# Design review: a minibinder against the biofilm growth-associated repressor

The covered surface of this alphaproteobacterial repressor ran from its N-terminal tail, along the following helix, to a patch near its C-terminus. The binder, 93 residues long, met it mainly through helix 3, with helix 1 alongside.

Target sequence: MSLPVLSPDMDEAEIDAMVSKATTAASFLKAISHEGRLMILCHLVSGEKTVTELEELLAARQAAVSQQLSRLRLEGLVVPRREGKAIYYRLADDKPRKMLECVYELFCKDDPA

Starting binder: SKKEELIERLENLIEAAEEFLEESAEKPDIEEAVEFLEEAQEVYEEVGEEYKAKKGKEGTEEDQKEIRMLRLMLAILELLIALFELIIAVISQ

Co-folded model of the target and the binder:
């Protein structure tokens, strides 16, 4: 992961591009910086799940899980798929998965496998 | 000057963040992450005050370049703050 580098020689277009990238990255990080939302995303790495399945995996109430999914959907991190009466959620793309793998490698991996 | 001081503090924060990320794979230090977040938030507030003071005065070309640089600094600080808030949330689990 490479962090931004300040340069006094940057022209207006370069500054605007960097501001846009940093703002987008910050918004993404804020969206996943909640224990409930982070855990939902982690469980979706292995595949799509319903709200009921996520309730069981998180030992959480349906209203809380649904609220967090709504937040993740608005941020573009998950997408719903309807099948009958059930609604399945999956990761919208590879960005949440790659970020979660990075976070795990940096902060959660205490034992070599 | 104040702007030069804030740029130096931000550069130091960027370096500290890179070092923290390289070292945290083995033993993340939540107190260090909290201290980083506190300094980043202070710099963010001070850069914000400089930006507000200059934003309303559309002066020379040099003033416009300064305003753009302050916006960039704010965006970078928002990124660093969001990153370390995530780090703290992960470590606290």
């Amino acid at each position: 992961m490479s962090l931004p580098v300040l340069s006094p020689d940057m022209d207006e277009a370069e500054i605007d591009a960097m501001v846009s990238k940093a703002t987008t990255a910050a918004s993404f990080l804020k969206a996943i910086s909640h224990e409930g939302r982070l855990m939902i995303l982690c469980h979706l790495v292995s595949g799509e799940k319903t709200v009921t399945e996520l309730e069981e995996l998180l030992a959480a109430r349906q209203a809380a899980v649904s609220q967090q999914l709504s937040r993740l959907r608005l941020e573009g991190l998950v997408v719903p798929r309807r099948e009958g009466k059930a609604i399945y959620y999956r990761l919208a793309d590879d960005k949440p998965r790659k970020m979660l793998e990075c976070v795990y490698e940096l902060f959660c991996k205490d034992d070599p496998a | 000057s104040k702007k030069e001081e804030l740029i130096e503090r931000l550069e130091n924060l960027i370096e500290a963040a890179e070092e923290f990320l390289e070292e945290s794979a083995e033993k993340p230090d939540i107190e260090e992450a909290v201290e980083f977040l506190e300094e980043a938030q202070e710099v963010y507030e001070e850069v914000g005050e400089e930006y507000k003071a200059k934003k309303g005065k559309e002066g020379t070309e040099e003033d416009q370049k300064e305003i753009r640089m302050l916006r960039l600094m704010l965006a970078i600080l928002e990124l660093l703050i969001a990153l370390f808030e995530l780090i703290i949330a992960v470590i606290s689990q």

All structures and outcomes here came from computational prediction, not from laboratory measurement. Each trial was made from, and compared with, the reference, meaning the best design up to that point.

## The end of helix 3

Trial 1 made A89M, where the binder's alanine had no consistent target contact. The consequence was much stronger predicted binding. Methionine reached target S33, H34, E35 and L38, so its long, flexible side chain probably covered surface that alanine had left unused. This variant became the reference.

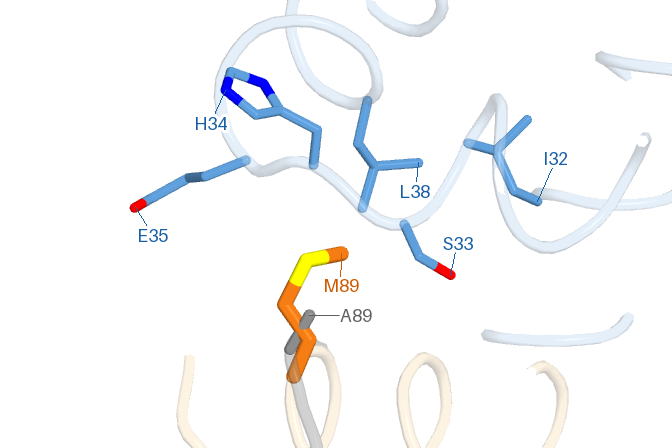
A89M beside target S33, H34, E35 and L38, with the old side chain gray, the new one orange and target residues blue. In every panel, a dashed line is a polar contact in that particular model; the description keeps to bonds found in a majority of the models.

## Helix 1 and the target's tail

Trial 2 made I14V+E18D. Binder I14 had grazed target L3, P4 and L6, while E18 rested on target L3. The variant's predicted grip was about as tight as before, and the reference stood. Valine settled against target L3 and aspartate only brushed target M1, suggesting that this edge tolerated shorter side chains.

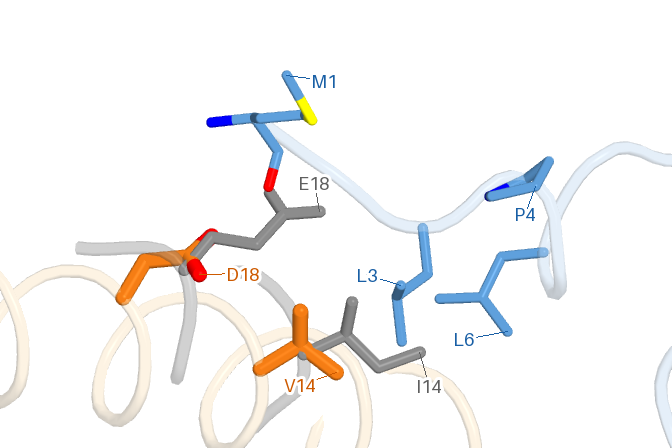
I14V+E18D near target M1, L3, P4 and L6.

Trial 3 paired I14S+A25I, at the same lightly engaged isoleucine and a loop alanine that skimmed target L106. The computed verdict was neutral, and neither mutation was kept. Serine grazed target L3 and isoleucine found no stable partner. Position 14 again seemed to contribute little.

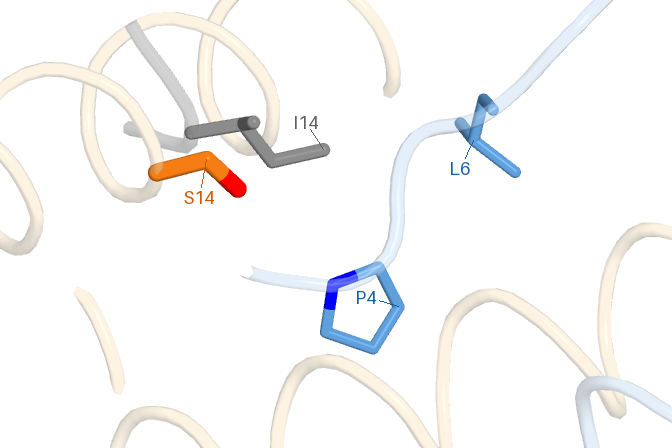
I14S near target P4 and L6.

## Helix 3 along the target's first helix

Trial 4 made F20V+A75L. Binder F20 had only brushed target F107, and A75 sat against target V19. The pair was strongly unfavorable for predicted binding and was dropped. No reliable bound arrangement emerged. Leucine may have crowded a close helix contact, or losing phenylalanine may have unsettled the binder's fold.

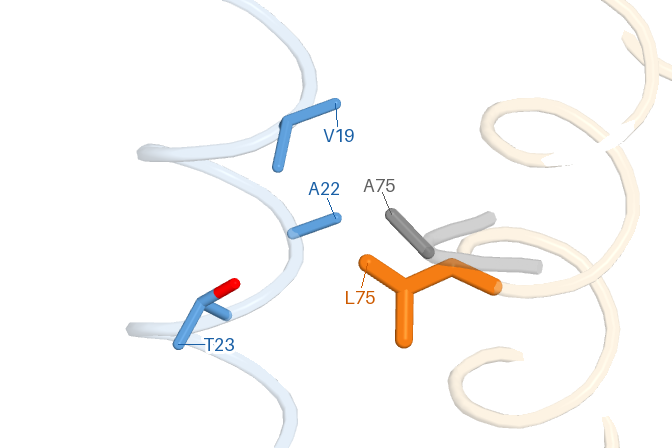
A75L facing target V19, A22 and T23.

Trial 5 made L72K+V90L. Binder L72 had nestled among target L6, M10, I15, M18 and V19, and V90 lay against target V103. Predicted binding weakened sharply, leaving the reference unchanged. The complex could not be modelled with confidence. Burying a charge in that hydrophobic pocket was a plausible cause, though V90L was never tested separately.

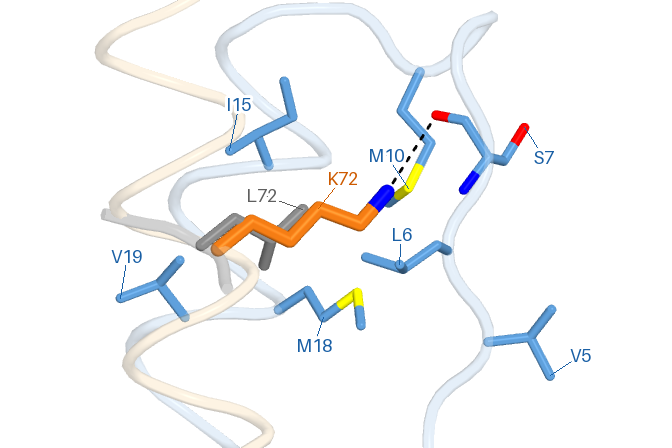
L72K among target L6, M10, I15, M18 and V19.

Trial 6 combined L21I+R68I. Binder L21 had leaned on target L3, while R68 lay against target E12 and I15 and formed a salt bridge with E12. The modelled grip was far looser, and the pair was discarded. I21 merely grazed target L106. I68 still touched target E12 and I15 but could not pair with an acid, which may explain part of the loss.

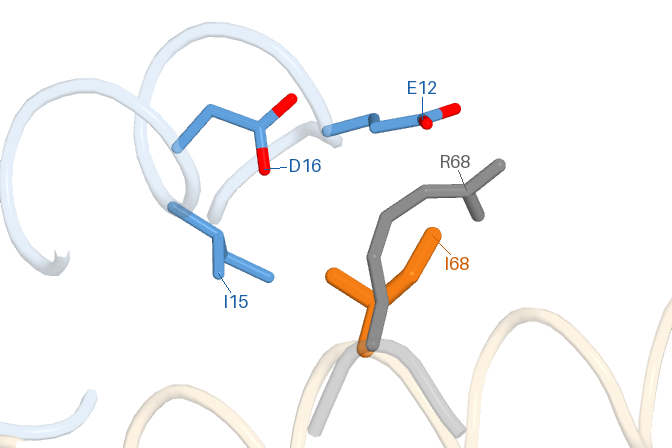
R68I beside target E12, I15 and D16.

## The patch around target I32

Trial 7 made A25D+L86F. Binder A25 had skimmed target L106, and L86 touched target I32 and S33. The computed verdict was a gain, and both mutations entered the reference. Aspartate only brushed target L106 and D110, whereas phenylalanine kept leucine's partners and added target L29, L38 and V103. The ring's fuller hydrophobic packing was the likelier explanation, although neither mutation was isolated.

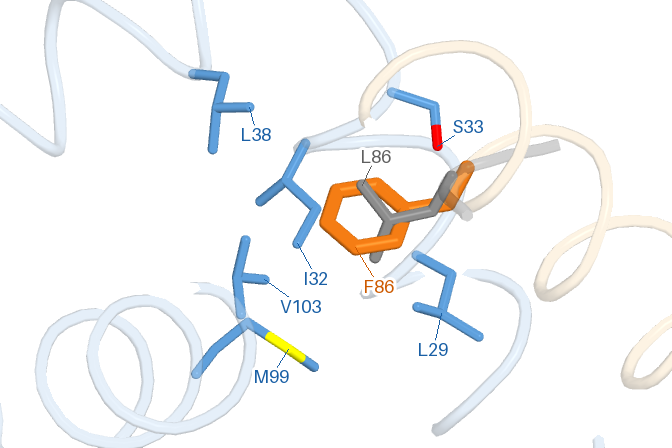
L86F among target L29, I32, S33, L38 and V103.

## The interface margins

Trial 8 made L21E+E78Y. Binder L21 had been in light contact with target M1, L3 and L106, and E78 with target A26. The combination was predicted to be highly unfavorable and was not kept. Glutamate grazed target M1 and S2, tyrosine lay on target A26 and K30, and binder R68 lost its salt bridge to target E12. The tyrosine or the relocated negative charge may have disturbed the fit, but the contacts gave no clear answer.

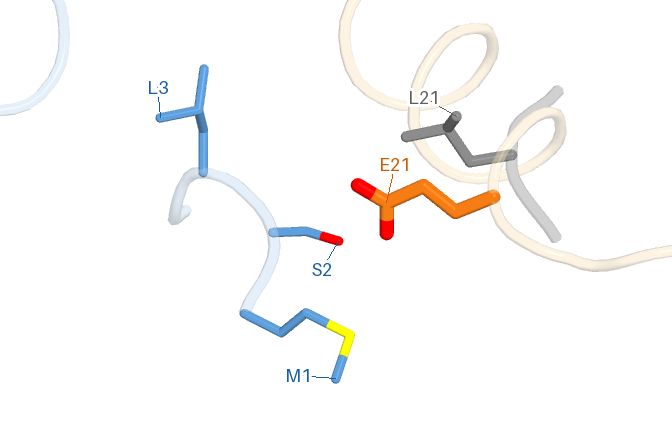
L21E near target M1, S2 and L3.

Trial 9 made L10Y+R68K. Binder L10 had rested on target L6, and R68 on target I15 and its salt-bridge partner E12. Predicted binding was roughly preserved, so the reference stayed. Tyrosine still met target L6, and lysine kept arginine's packing while pairing with target D16 instead. Either basic side chain apparently suited this acidic spot.

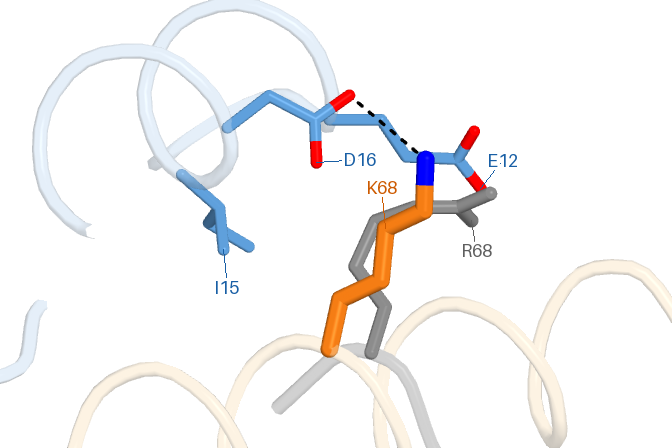
R68K beside target E12, I15 and D16.

Trial 10 made S24V+R68I. Binder S24 had touched target F107, and R68 held the same contacts with target E12 and I15. The predicted grip loosened, and the variant was set aside. Both replacements kept their packing partners, but the salt bridge disappeared. Together with trials 6 and 9, this suggested that positive charge mattered at position 68.

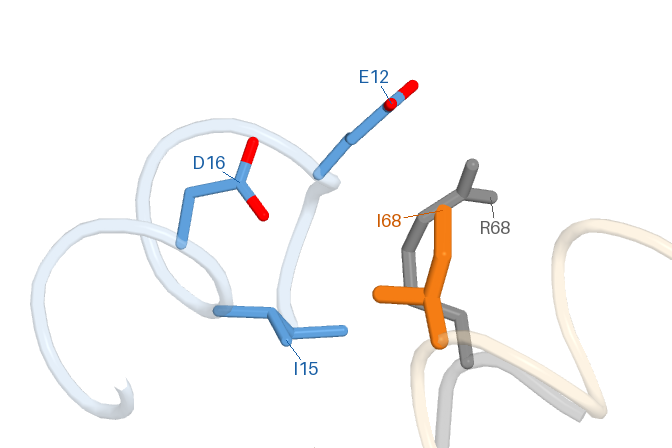
R68I next to target E12, I15 and D16.

## The hydrophobic face of helix 3

Trial 11 made A82M+F86Q. Binder A82 had fitted against target A26, L29 and K30, and F86 against target L29, I32, S33, L38 and V103. The computed verdict was a heavy loss, and both were dropped. With no dependable complex to inspect, crowding by methionine and a polar amide in a greasy pocket both remained possible causes.

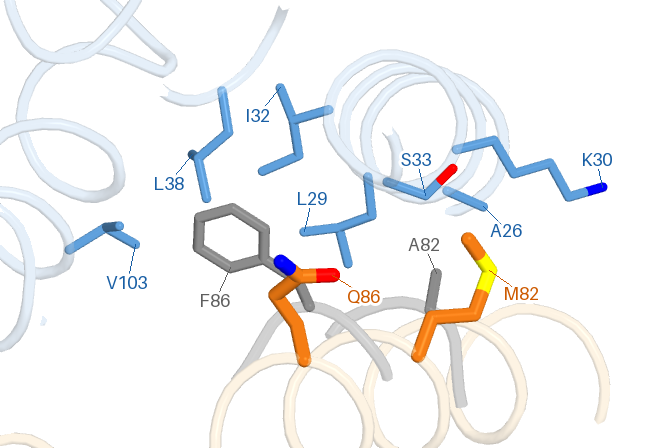
A82M+F86Q facing target A26, L29, K30, I32, L38 and V103.

Trial 12 made L72I+F86I, replacing the binder residues seated in the pockets around target M18 and I32. The pair was very unfavorable in the prediction and went no further. The binder's placement became uncertain. Both sites stayed hydrophobic, so shape probably mattered too: isoleucine branches near the backbone and reaches less far than phenylalanine.

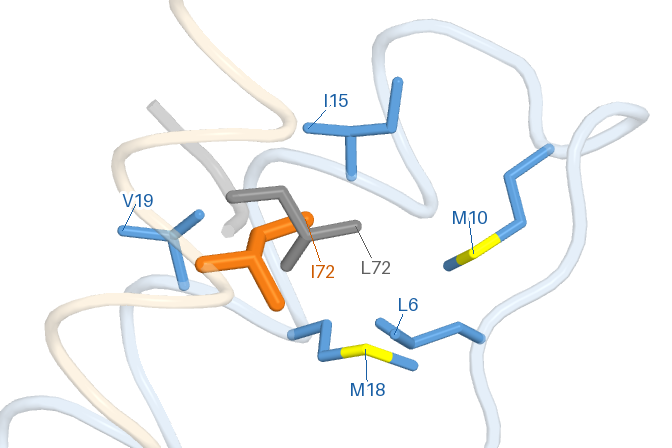
L72I among target L6, M10, I15, M18 and V19.

## Between the target's termini

Trial 13 made L21R alone, at the leucine that grazed target M1, L3 and L106. Predicted binding was essentially preserved, and the reference was retained. Arginine only brushed target M1 and S2. Leucine thus appeared dispensable, pointing to the partner mutations in trials 6 and 8, without clearing isoleucine or glutamate at this position.

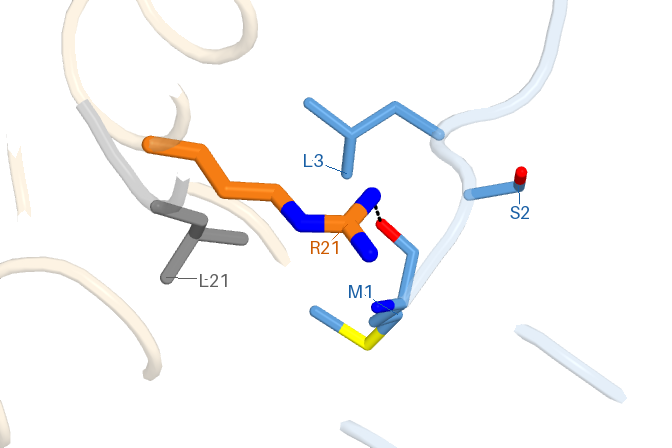
L21R near target M1, S2 and L3.

Trial 14 made S24Y+L79F. Binder S24 had touched target F107, and L79 lay against target P4, A22, A25 and A26. The modelled grip tightened, and both mutations were carried forward. Tyrosine packed against target F107 and hydrogen-bonded to its backbone, while phenylalanine met target L3, P4, A25 and L29. Binder L83 and F86 also gained contact with target F107. Either ring, or both, may have improved the packing.

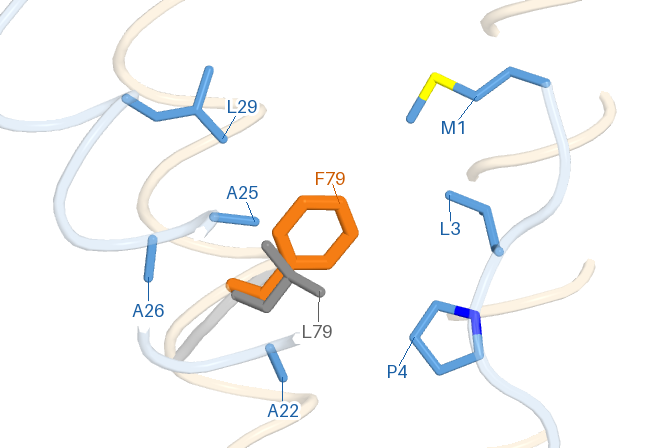
L79F among target L3, P4, A22, A25, A26 and L29.

## The acidic spot and the I32 pocket

Trial 15 made R68N+F86V. Binder R68 had touched target I15 and formed salt bridges with target E12 and D16, while F86 spanned the pocket from target L29 to F107. The computed verdict was a large loss, and the reference held. Asparagine kept only target I15, valine no longer reached target L38, V103 or F107, and binder Y24 lost its hydrogen bond. Lost charge pairing and an underfilled pocket could both have contributed.

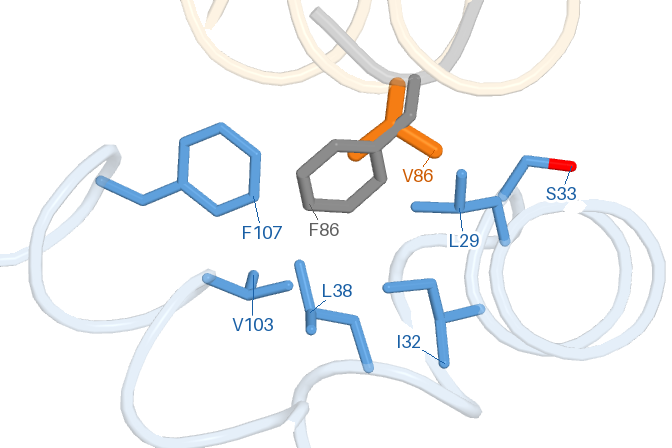
F86V facing target L29, I32, S33, L38, V103 and F107.

Trial 16 made F86Y alone, where the ring had contacted target L29, I32, S33, L38, V103 and F107. It was strongly unfavorable for predicted binding and was rejected. No trustworthy complex resulted. Tyrosine adds only a hydroxyl, so the pocket probably lacked room or a hydrogen-bond partner for it.

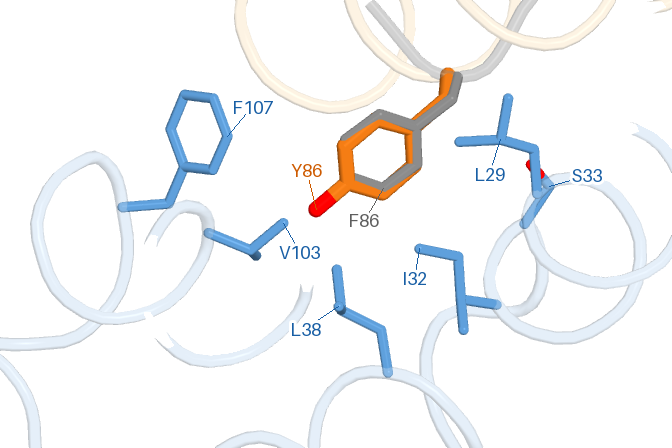
F86Y among target L29, I32, S33, L38, V103 and F107.

## What the target wants

The best design came from trial 14 and carried S24Y+A25D+L79F+L86F+A89M. Its interface was confidently modelled, and its predicted binding was far better than at the start.

Final binder: SKKEELIERLENLIEAAEEFLEEYDEKPDIEEAVEFLEEAQEVYEEVGEEYKAKKGKEGTEEDQKEIRMLRLMLAILEFLIALFEFIIMVISQ

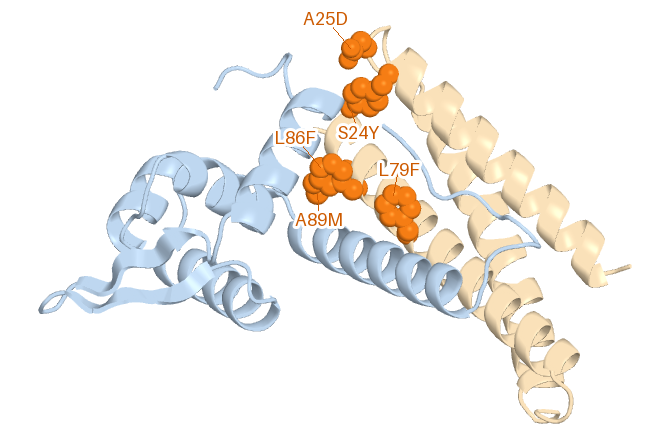
The final complex, with the target pale blue, the binder pale orange and side chains changed from the start as orange spheres.

The predictions favored a hydrophobic helix 3 with closely fitted side chains. The clearest single-mutation evidence supported binder F86 in the pocket around target I32 and M89 beside target S33 and H34. Paired mutations supported binder L72 in the pocket around target M18, a basic residue at 68 facing target E12 and D16, and aromatic rings at 24 and 79. Binder D25, which formed a salt bridge with target K109 in the final model, was never assessed alone.

Binder positions 10, 14, 18 and 21 tolerated at least some substitutions. The predictions argued against tyrosine at 86 and, less directly, against smaller or polar residues there, lysine or isoleucine at 72, an uncharged residue at 68, and added bulk at 75 or 82.